Side-chain changes in a minibinder against alkylhydroperoxidase

The target is a bacterial alkylhydroperoxidase.

Target sequence: MAQTERPLSLPARTEADPDPAVAEALAKAKAQTGMIPNMYARMANVPGLLDAYLGGYNAFRKNSEFTPAEQEIILLTISRVNGCTYCVAAHSAIADMNKVPTEVTDALRDGKPLPDARLDALSTFTAAFVESRGLPTAAQVDAFLAAGYTETDILQILLAVSVKTISNYANHLFHTPVDGMFAHRAWEE

Starting binder sequence: GIMDEVEAAKKNYPGEFLFFVEYGKVNFGVDVDDEEFYEALSIFILGVLDYRDAWRNGESYDDVDEKMKDYLSDDEIEAAKQVVENLRNMV

Structure prediction before any mutation:
Amino acid sequence: MAQTERPLSLPARTEADPDPAVAEALAKAKAQTGMIPNMYARMANVPGLLDAYLGGYNAFRKNSEFTPAEQEIILLTISRVNGCTYCVAAHSAIADMNKVPTEVTDALRDGKPLPDARLDALSTFTAAFVESRGLPTAAQVDAFLAAGYTETDILQILLAVSVKTISNYANHLFHTPVDGMFAHRAWEE
Amino acid sequence: GIMDEVEAAKKNYPGEFLFFVEYGKVNFGVDVDDEEFYEALSIFILGVLDYRDAWRNGESYDDVDEKMKDYLSDDEIEAAKQVVENLRNMV
């Protein structure tokens, strides 16, 4: 299980926090995303950590040339490789809402090839990028580009990996409970 | 009737319906044990899912607006559309 042996004891924070930096960061997160999930409440112990996460996440969602389905494939692949039960559950539920077929999310959750060759190349490269700590081989880069993606797309995957490292590792540290709204997509490695 | 459509939505989109029930409990304090509030929430969720489906299919909202104006206030219709917009920014 991808959780630290000793969970952090820092509390979940709320919008009513007496520290104005914490309260402001959570209010901004709620205004931006419509909710304060268990993950944000824990990240808010360091308001700059939550701000960095949300800023990078928004940049990836709004500014990449990936389709919504491709974005979900990238985020779910990273989270599965890192073994984050929270983020696999959350992104499975979000992928359902963003037109990703259940066949695709099942394959990603199980670490299996995707039926579409282009999307399979995307997931394969993303997984290799995470596993190698950013050191894909020339053959891996060439295969990704041959599938029709660009070098700019590789930098967007770097952004996604950076963002999901924050969330996946925060959840490893906190043993973050999966919110009820994601529970129907619970996952364990 | 509208409640038959709600029951069909629960059958066709069980995970999404559960998501929005839990969302309403956590973010708006909806008492899901109160039958009137749960029924109102369920009709609102049906509206959200219908607007989401129109958006997914590249369709205008006109048909959904026409259907839902009999069941939701103008403010609730705007809220449902905002929920669809927010879906892309979650988590």

Every structure and outcome here comes from a computer prediction of the interface, and none is measured.

Step 1. The reference is the best design so far, initially the starting binder. What does the mutation Gly15→Gln in its second helix do?

Result: Predicted binding is about the same, so Gly15 stays. Glycine only grazes the target's His184, whereas glutamine rests against it, but the added contact brings no clear benefit.

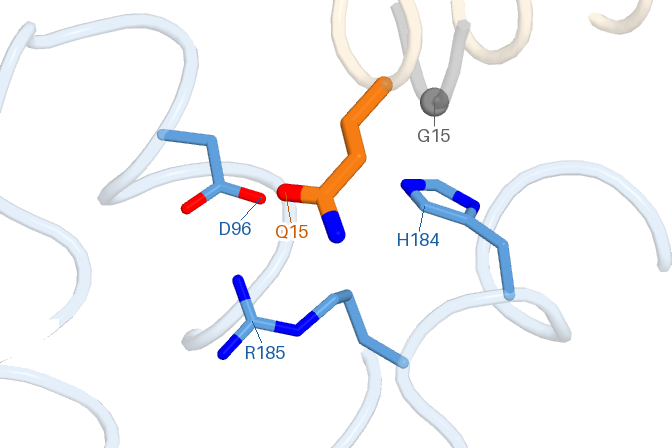
Gly15→Gln near target Asp96, His184 and Arg185, with the old residue in gray, the new one in orange and the target's residues in blue. Each close-up shows one of several predicted models, with close polar atoms joined by dashes; the text goes by what most predictions agree on, which may be fewer bonds.

Step 2. How does the binder respond to Tyr23→Arg, further along helix 2?

Result: The mutation is predicted to weaken binding. Tyr23 lies against the target's Gly34 and Met35 and hydrogen-bonds to the Gly34 backbone. The arginine variant cannot be placed reliably. A flexible, charged side chain is probably a poor substitute for an aromatic ring on this uncharged stretch of loop.

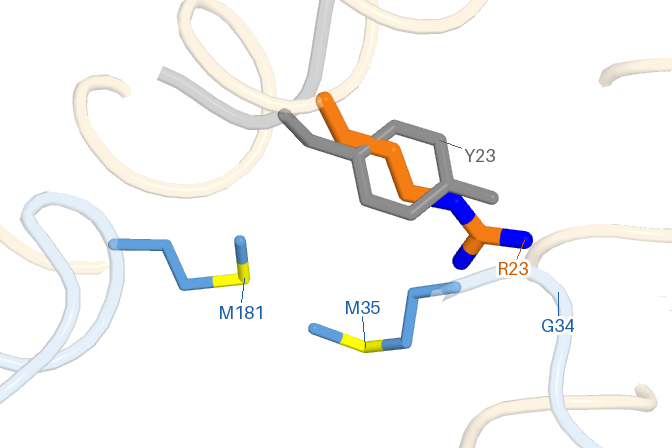
Tyr23→Arg, overlaid on the reference pose, with target Gly34, Met35 and Met181.

Step 3. What follows from shortening a helix 2 side chain with Glu16→Ala?

Result: This variant comes out behind in the prediction. Glu16 sits against the target's Met97, and with alanine the binder's position becomes uncertain. The loss could reflect the shorter reach, the missing charge or both.

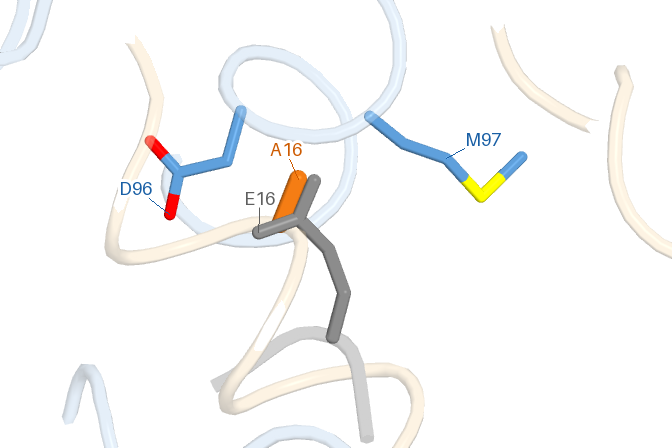
Glu16→Ala beside target Asp96 and Met97.

Step 4. What about a branched side chain there, Glu16→Val?

Result: Valine is also predicted to weaken binding, and Glu16 stays. Again there is no dependable model of the complex. Although target Met97 is nonpolar, neither nonpolar replacement works, which suggests that glutamate's polar, acidic character matters.

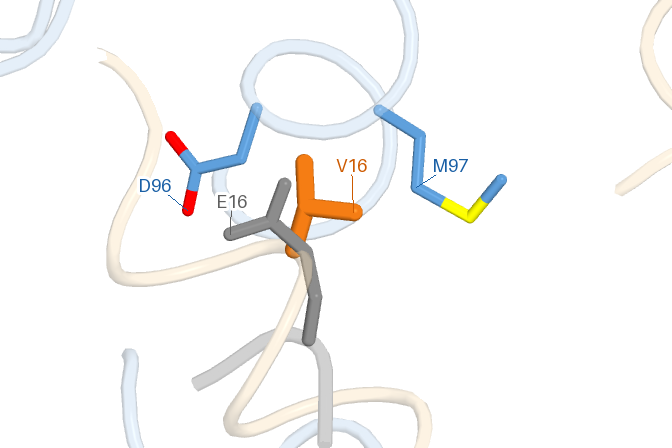
Glu16→Val beside target Asp96 and Met97.

Step 5. How does Met90→Leu, in the binder's terminal loop, compare with the reference?

Result: The two are about level in the prediction, and Met90 is retained. Both residues touch target Met35 and hydrogen-bond through their backbone to target Tyr57; leucine also reaches target Phe182. Either hydrophobic side chain appears to serve.

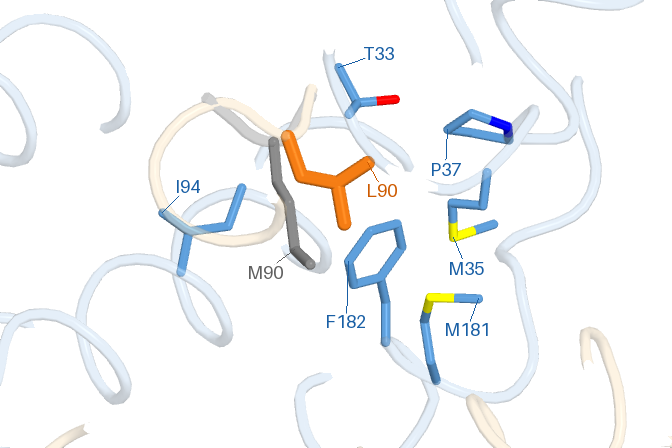
Met90→Leu among target Thr33, Met35, Pro37, Ile94, Met181 and Phe182.

Step 6. What happens with Leu87→Glu in the binder's helix 5?

Result: Binding is predicted to weaken, so leucine remains. Leu87 leans on the target's Met97, while the glutamate variant has no trustworthy placement. Putting a carboxylate against methionine would probably cost both hydrophobic contact and favorable interactions with water.

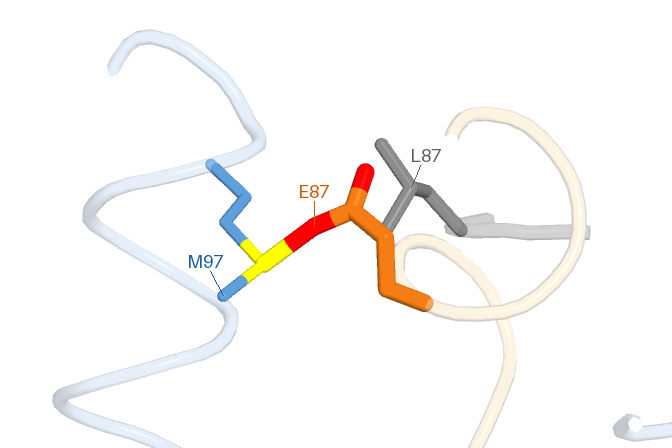
Leu87→Glu next to target Met97.

Step 7. What is the effect of Asn27→Ala in the binder's helix 2?

Result: It is predicted to strengthen binding greatly, and this variant becomes the reference. Asn27 only skims target Lys30, Gly34 and Met35, whereas alanine settles against Met35. The binder's Val26 now meets Met35 too, and its Tyr23 gains contact with target Met181 and a hydrogen bond to the target's Thr33 backbone. Binder Met90 leaves Met35. A small nonpolar side chain seems to let the helix seat better against this loop.

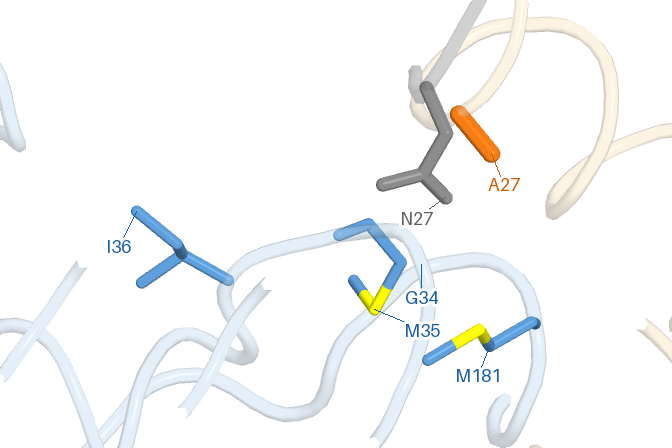
Asn27→Ala with target Gly34, Met35, Ile36 and Met181.

Step 8. With Ala27 in place, how does Asn86→Gln in helix 5 fare?

Result: It falls behind the reference in the prediction. Both amides contact target Gln32 and Thr33, and glutamine adds a hydrogen bond to the target's Ala31 backbone. However, binder Met90 loses its contact with target Ile94, which may outweigh the new bond.

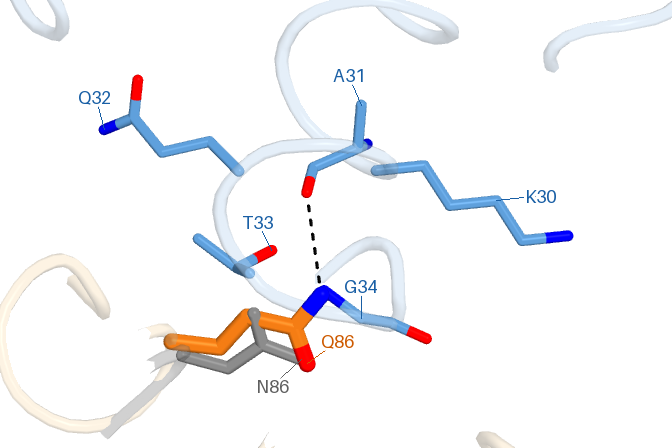
Asn86→Gln alongside target Lys30 through Gly34.

Step 9. What does an aromatic ring do at the same position, with Asn86→Phe?

Result: Predicted binding hardly changes, and Asn86 stays. Phenylalanine keeps the contacts with target Gln32 and Thr33 and extends to Gly34. This fairly polar patch seems to accommodate a large ring without rewarding it.

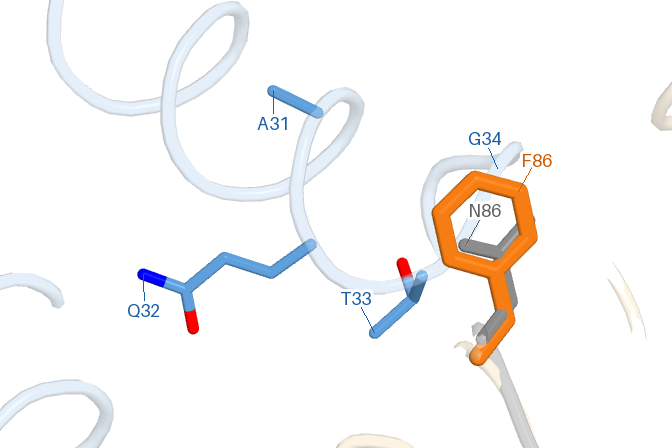
Asn86→Phe alongside target Ala31, Gln32, Thr33 and Gly34.

Step 10. What comes of removing a methyl group from the binder with Ala27→Gly?

Result: The variant comes out far behind in the prediction. Alanine's packing against target Met35 gives way to faint contact with Gly34 and Met35. Binder Tyr23 picks up target Gly34, while binder Met90 loses target Ile94. The methyl group probably fills a useful space, and glycine's flexibility may also destabilize the helix.

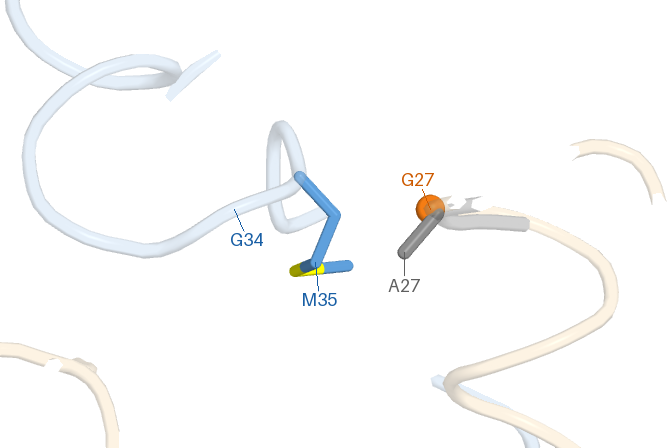
Ala27→Gly facing target Gly34 and Met35.

Step 11. Back in helix 5, where does Asn86→Leu leave the design?

Result: Leucine is predicted to weaken binding and is dropped. It touches target Gln32 and Thr33 as asparagine does, but binder Phe19 loses target His184, and binder Met90 loses target Met181 and Phe182. Both unfavorable mutations at position 86 disturb Met90, whereas the neutral phenylalanine does not, so the cost may be indirect.

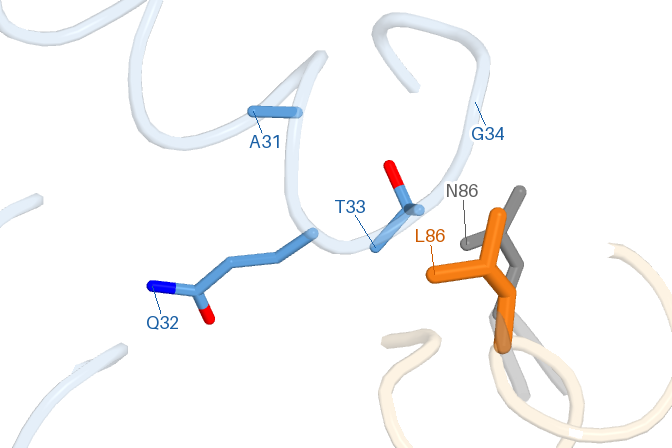
Asn86→Leu alongside target Ala31, Gln32, Thr33 and Gly34.

Step 12. How does Phe19→Leu in helix 2 affect the binder?

Result: The prediction is roughly unchanged, so Phe19 remains. Its ring touches target Ala93, Met97, Met181, Phe182 and His184; leucine keeps only Met181 and His184. Other contacts shift in both directions. For example, binder Asp53 loses its salt bridge to target Lys99, but binder Arg52 is no longer close to that lysine's like charge, and the backbone of binder Arg56 gains a hydrogen bond to it. These changes may offset one another.

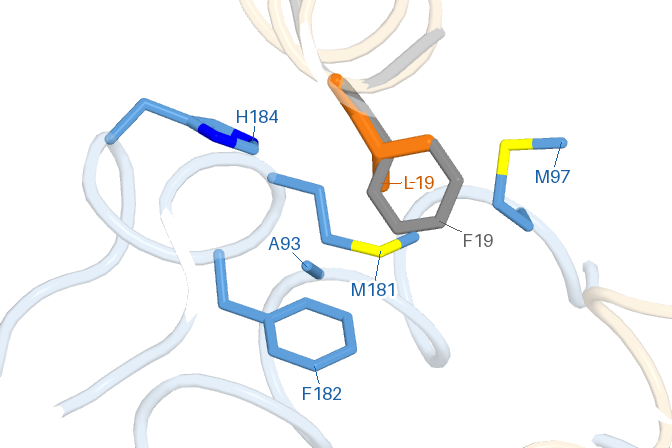
Phe19→Leu among target Ala93, Met97, Met181, Phe182 and His184.

Step 13. What happens when binder position 27 grows, with Ala27→His?

Result: Binding is predicted to weaken sharply, and Ala27 stays. Histidine touches target Gly34 and hydrogen-bonds to its backbone, but gives up the packing on Met35. Binder Met90 also loses target Thr33 and Met181. Taken with asparagine and glycine, this suggests a space suited to a methyl group and less so to larger polar side chains.

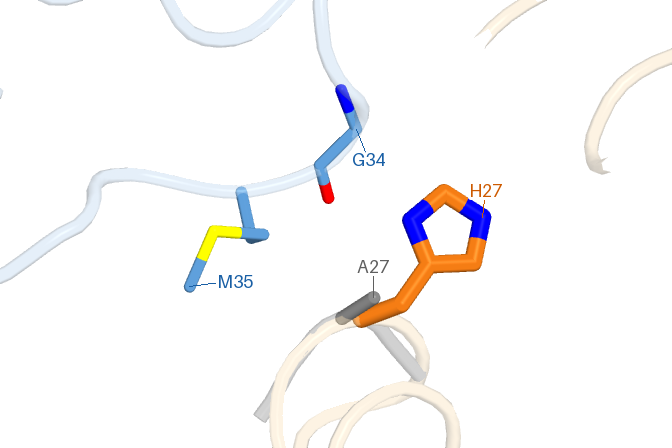
Ala27→His facing target Gly34 and Met35.

Step 14. What does Arg56→Val do in the binder's helix 3?

Result: It comes out ahead in the prediction and joins Ala27 in the reference. Arginine lies against target Pro68, Asn98 and Lys99, and valine retains Asn98 and Lys99. Packing alone does not explain the gain. Removing a positive charge beside Lys99 plausibly eases repulsion.

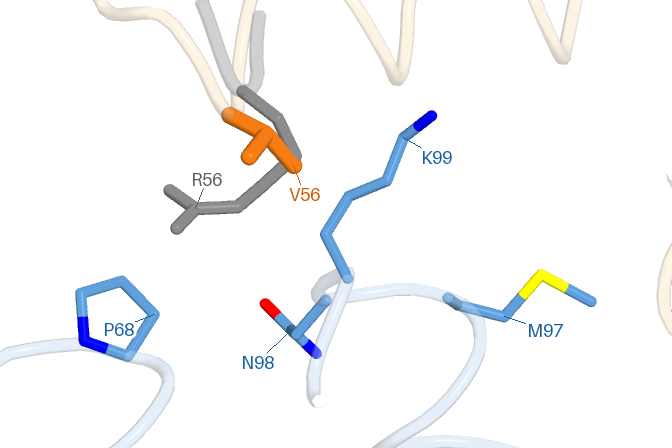
Arg56→Val with target Pro68, Met97, Asn98 and Lys99.

Step 15. How does Arg88→Tyr in the binder's helix 5 turn out?

Result: It makes little difference to predicted binding, and Arg88 is kept. Arginine brushes target Tyr57 and Arg61, while tyrosine rests on target Asn98 instead. Neither side chain seems to offer an advantage over the other.

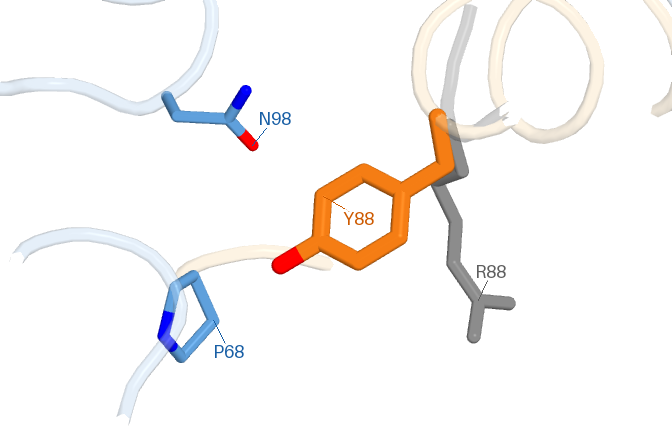
Arg88→Tyr near target Pro68 and Asn98.

Step 16. What is the outcome of Phe20→Leu in the binder's helix 2?

Result: The mutation is predicted to strengthen binding and is carried into the reference. Both side chains contact target Met97. With leucine, binder Arg52 packs against target Met97 and Lys99, and its charge no longer crowds the lysine's. The backbone of binder Arg88 gains a hydrogen bond to target Arg61, while binder Phe19 leaves Met97. The smaller side chain may let its neighbors fit better around that methionine.

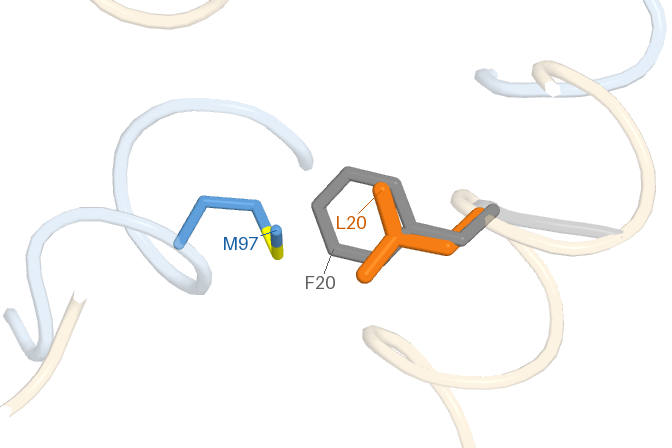
Phe20→Leu next to target Met97.

Step 17. What does a shorter acidic side chain do in the binder, with Glu16→Asp?

Result: The variant roughly ties with the reference in the prediction, so Glu16 stays. Glutamate touches target Asp96 and Met97. Aspartate keeps Met97 but brings its charge near that of Asp96, and binder Phe19 regains Met97. Since alanine and valine fare poorly, a polar or acidic group may matter more than length, though the contacts do not show why.

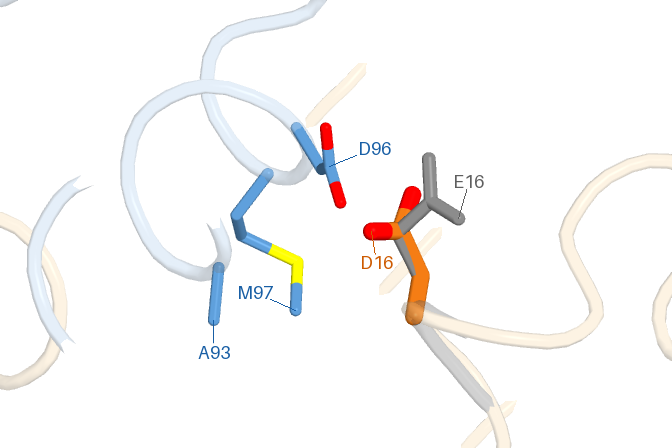
Glu16→Asp beside target Ala93, Asp96 and Met97.

Step 18. How does the binder respond to Val26→Ala in helix 2?

Result: Predicted binding holds about steady, and Val26 remains. Both residues touch target Met35, so valine's extra bulk appears dispensable.

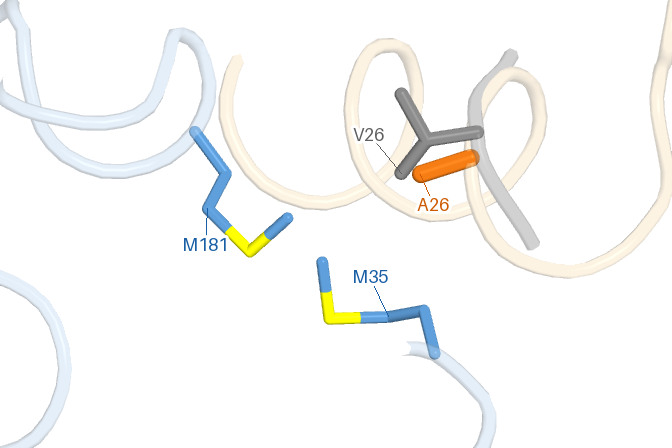
Val26→Ala near target Met35 and Met181.

The best design overall is the reference from step 16. It carries Phe20→Leu, Asn27→Ala and Arg56→Val, and it comes out far ahead of the starting binder in the prediction, with a confidently modelled interface.

Final binder sequence: GIMDEVEAAKKNYPGEFLFLVEYGKVAFGVDVDDEEFYEALSIFILGVLDYRDAWVNGESYDDVDEKMKDYLSDDEIEAAKQVVENLRNMV

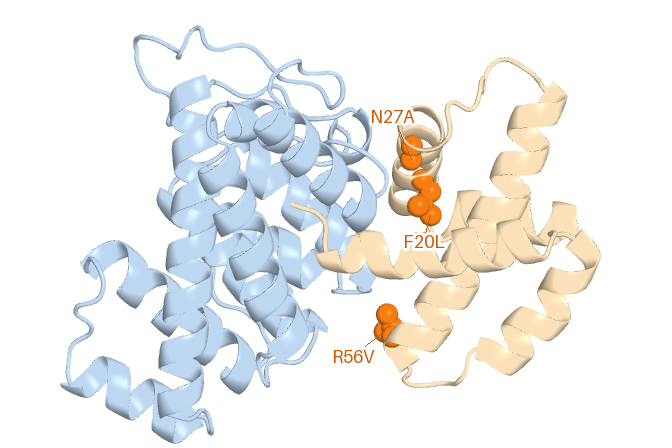
The final complex, with the target in pale blue, the binder in pale orange and the mutated side chains Leu20, Ala27 and Val56 as orange spheres.

The predictions favor a binder that fits nonpolar side chains around the target's Met35, Met97 and Met181. On the Met35 side, the strongest preference is for alanine at binder position 27, where glycine, asparagine and histidine all do much worse. Binder Tyr23 contributes ring packing and a hydrogen bond to the target backbone, and position 26 accepts valine or alanine.

Around target Met97, the predictions favor leucine at binder positions 20 and 87 and an acidic residue at 16. Beside target Lys99, they prefer valine to arginine at binder position 56, with binder Asp53 supplying a salt bridge. The binder's terminal Met90 and Val91 add hydrophobic contact with target Phe182 and backbone hydrogen bonds to target Tyr40, Tyr53 and Tyr57, among others. Binder positions 19 and 90 tolerate leucine.

The predictions argue against arginine at binder position 23, glutamate at 87, small nonpolar residues at 16, and glutamine or leucine at 86. In these variants, a new hydrogen bond from position 27 or 86 does not appear to make up for lost hydrophobic packing.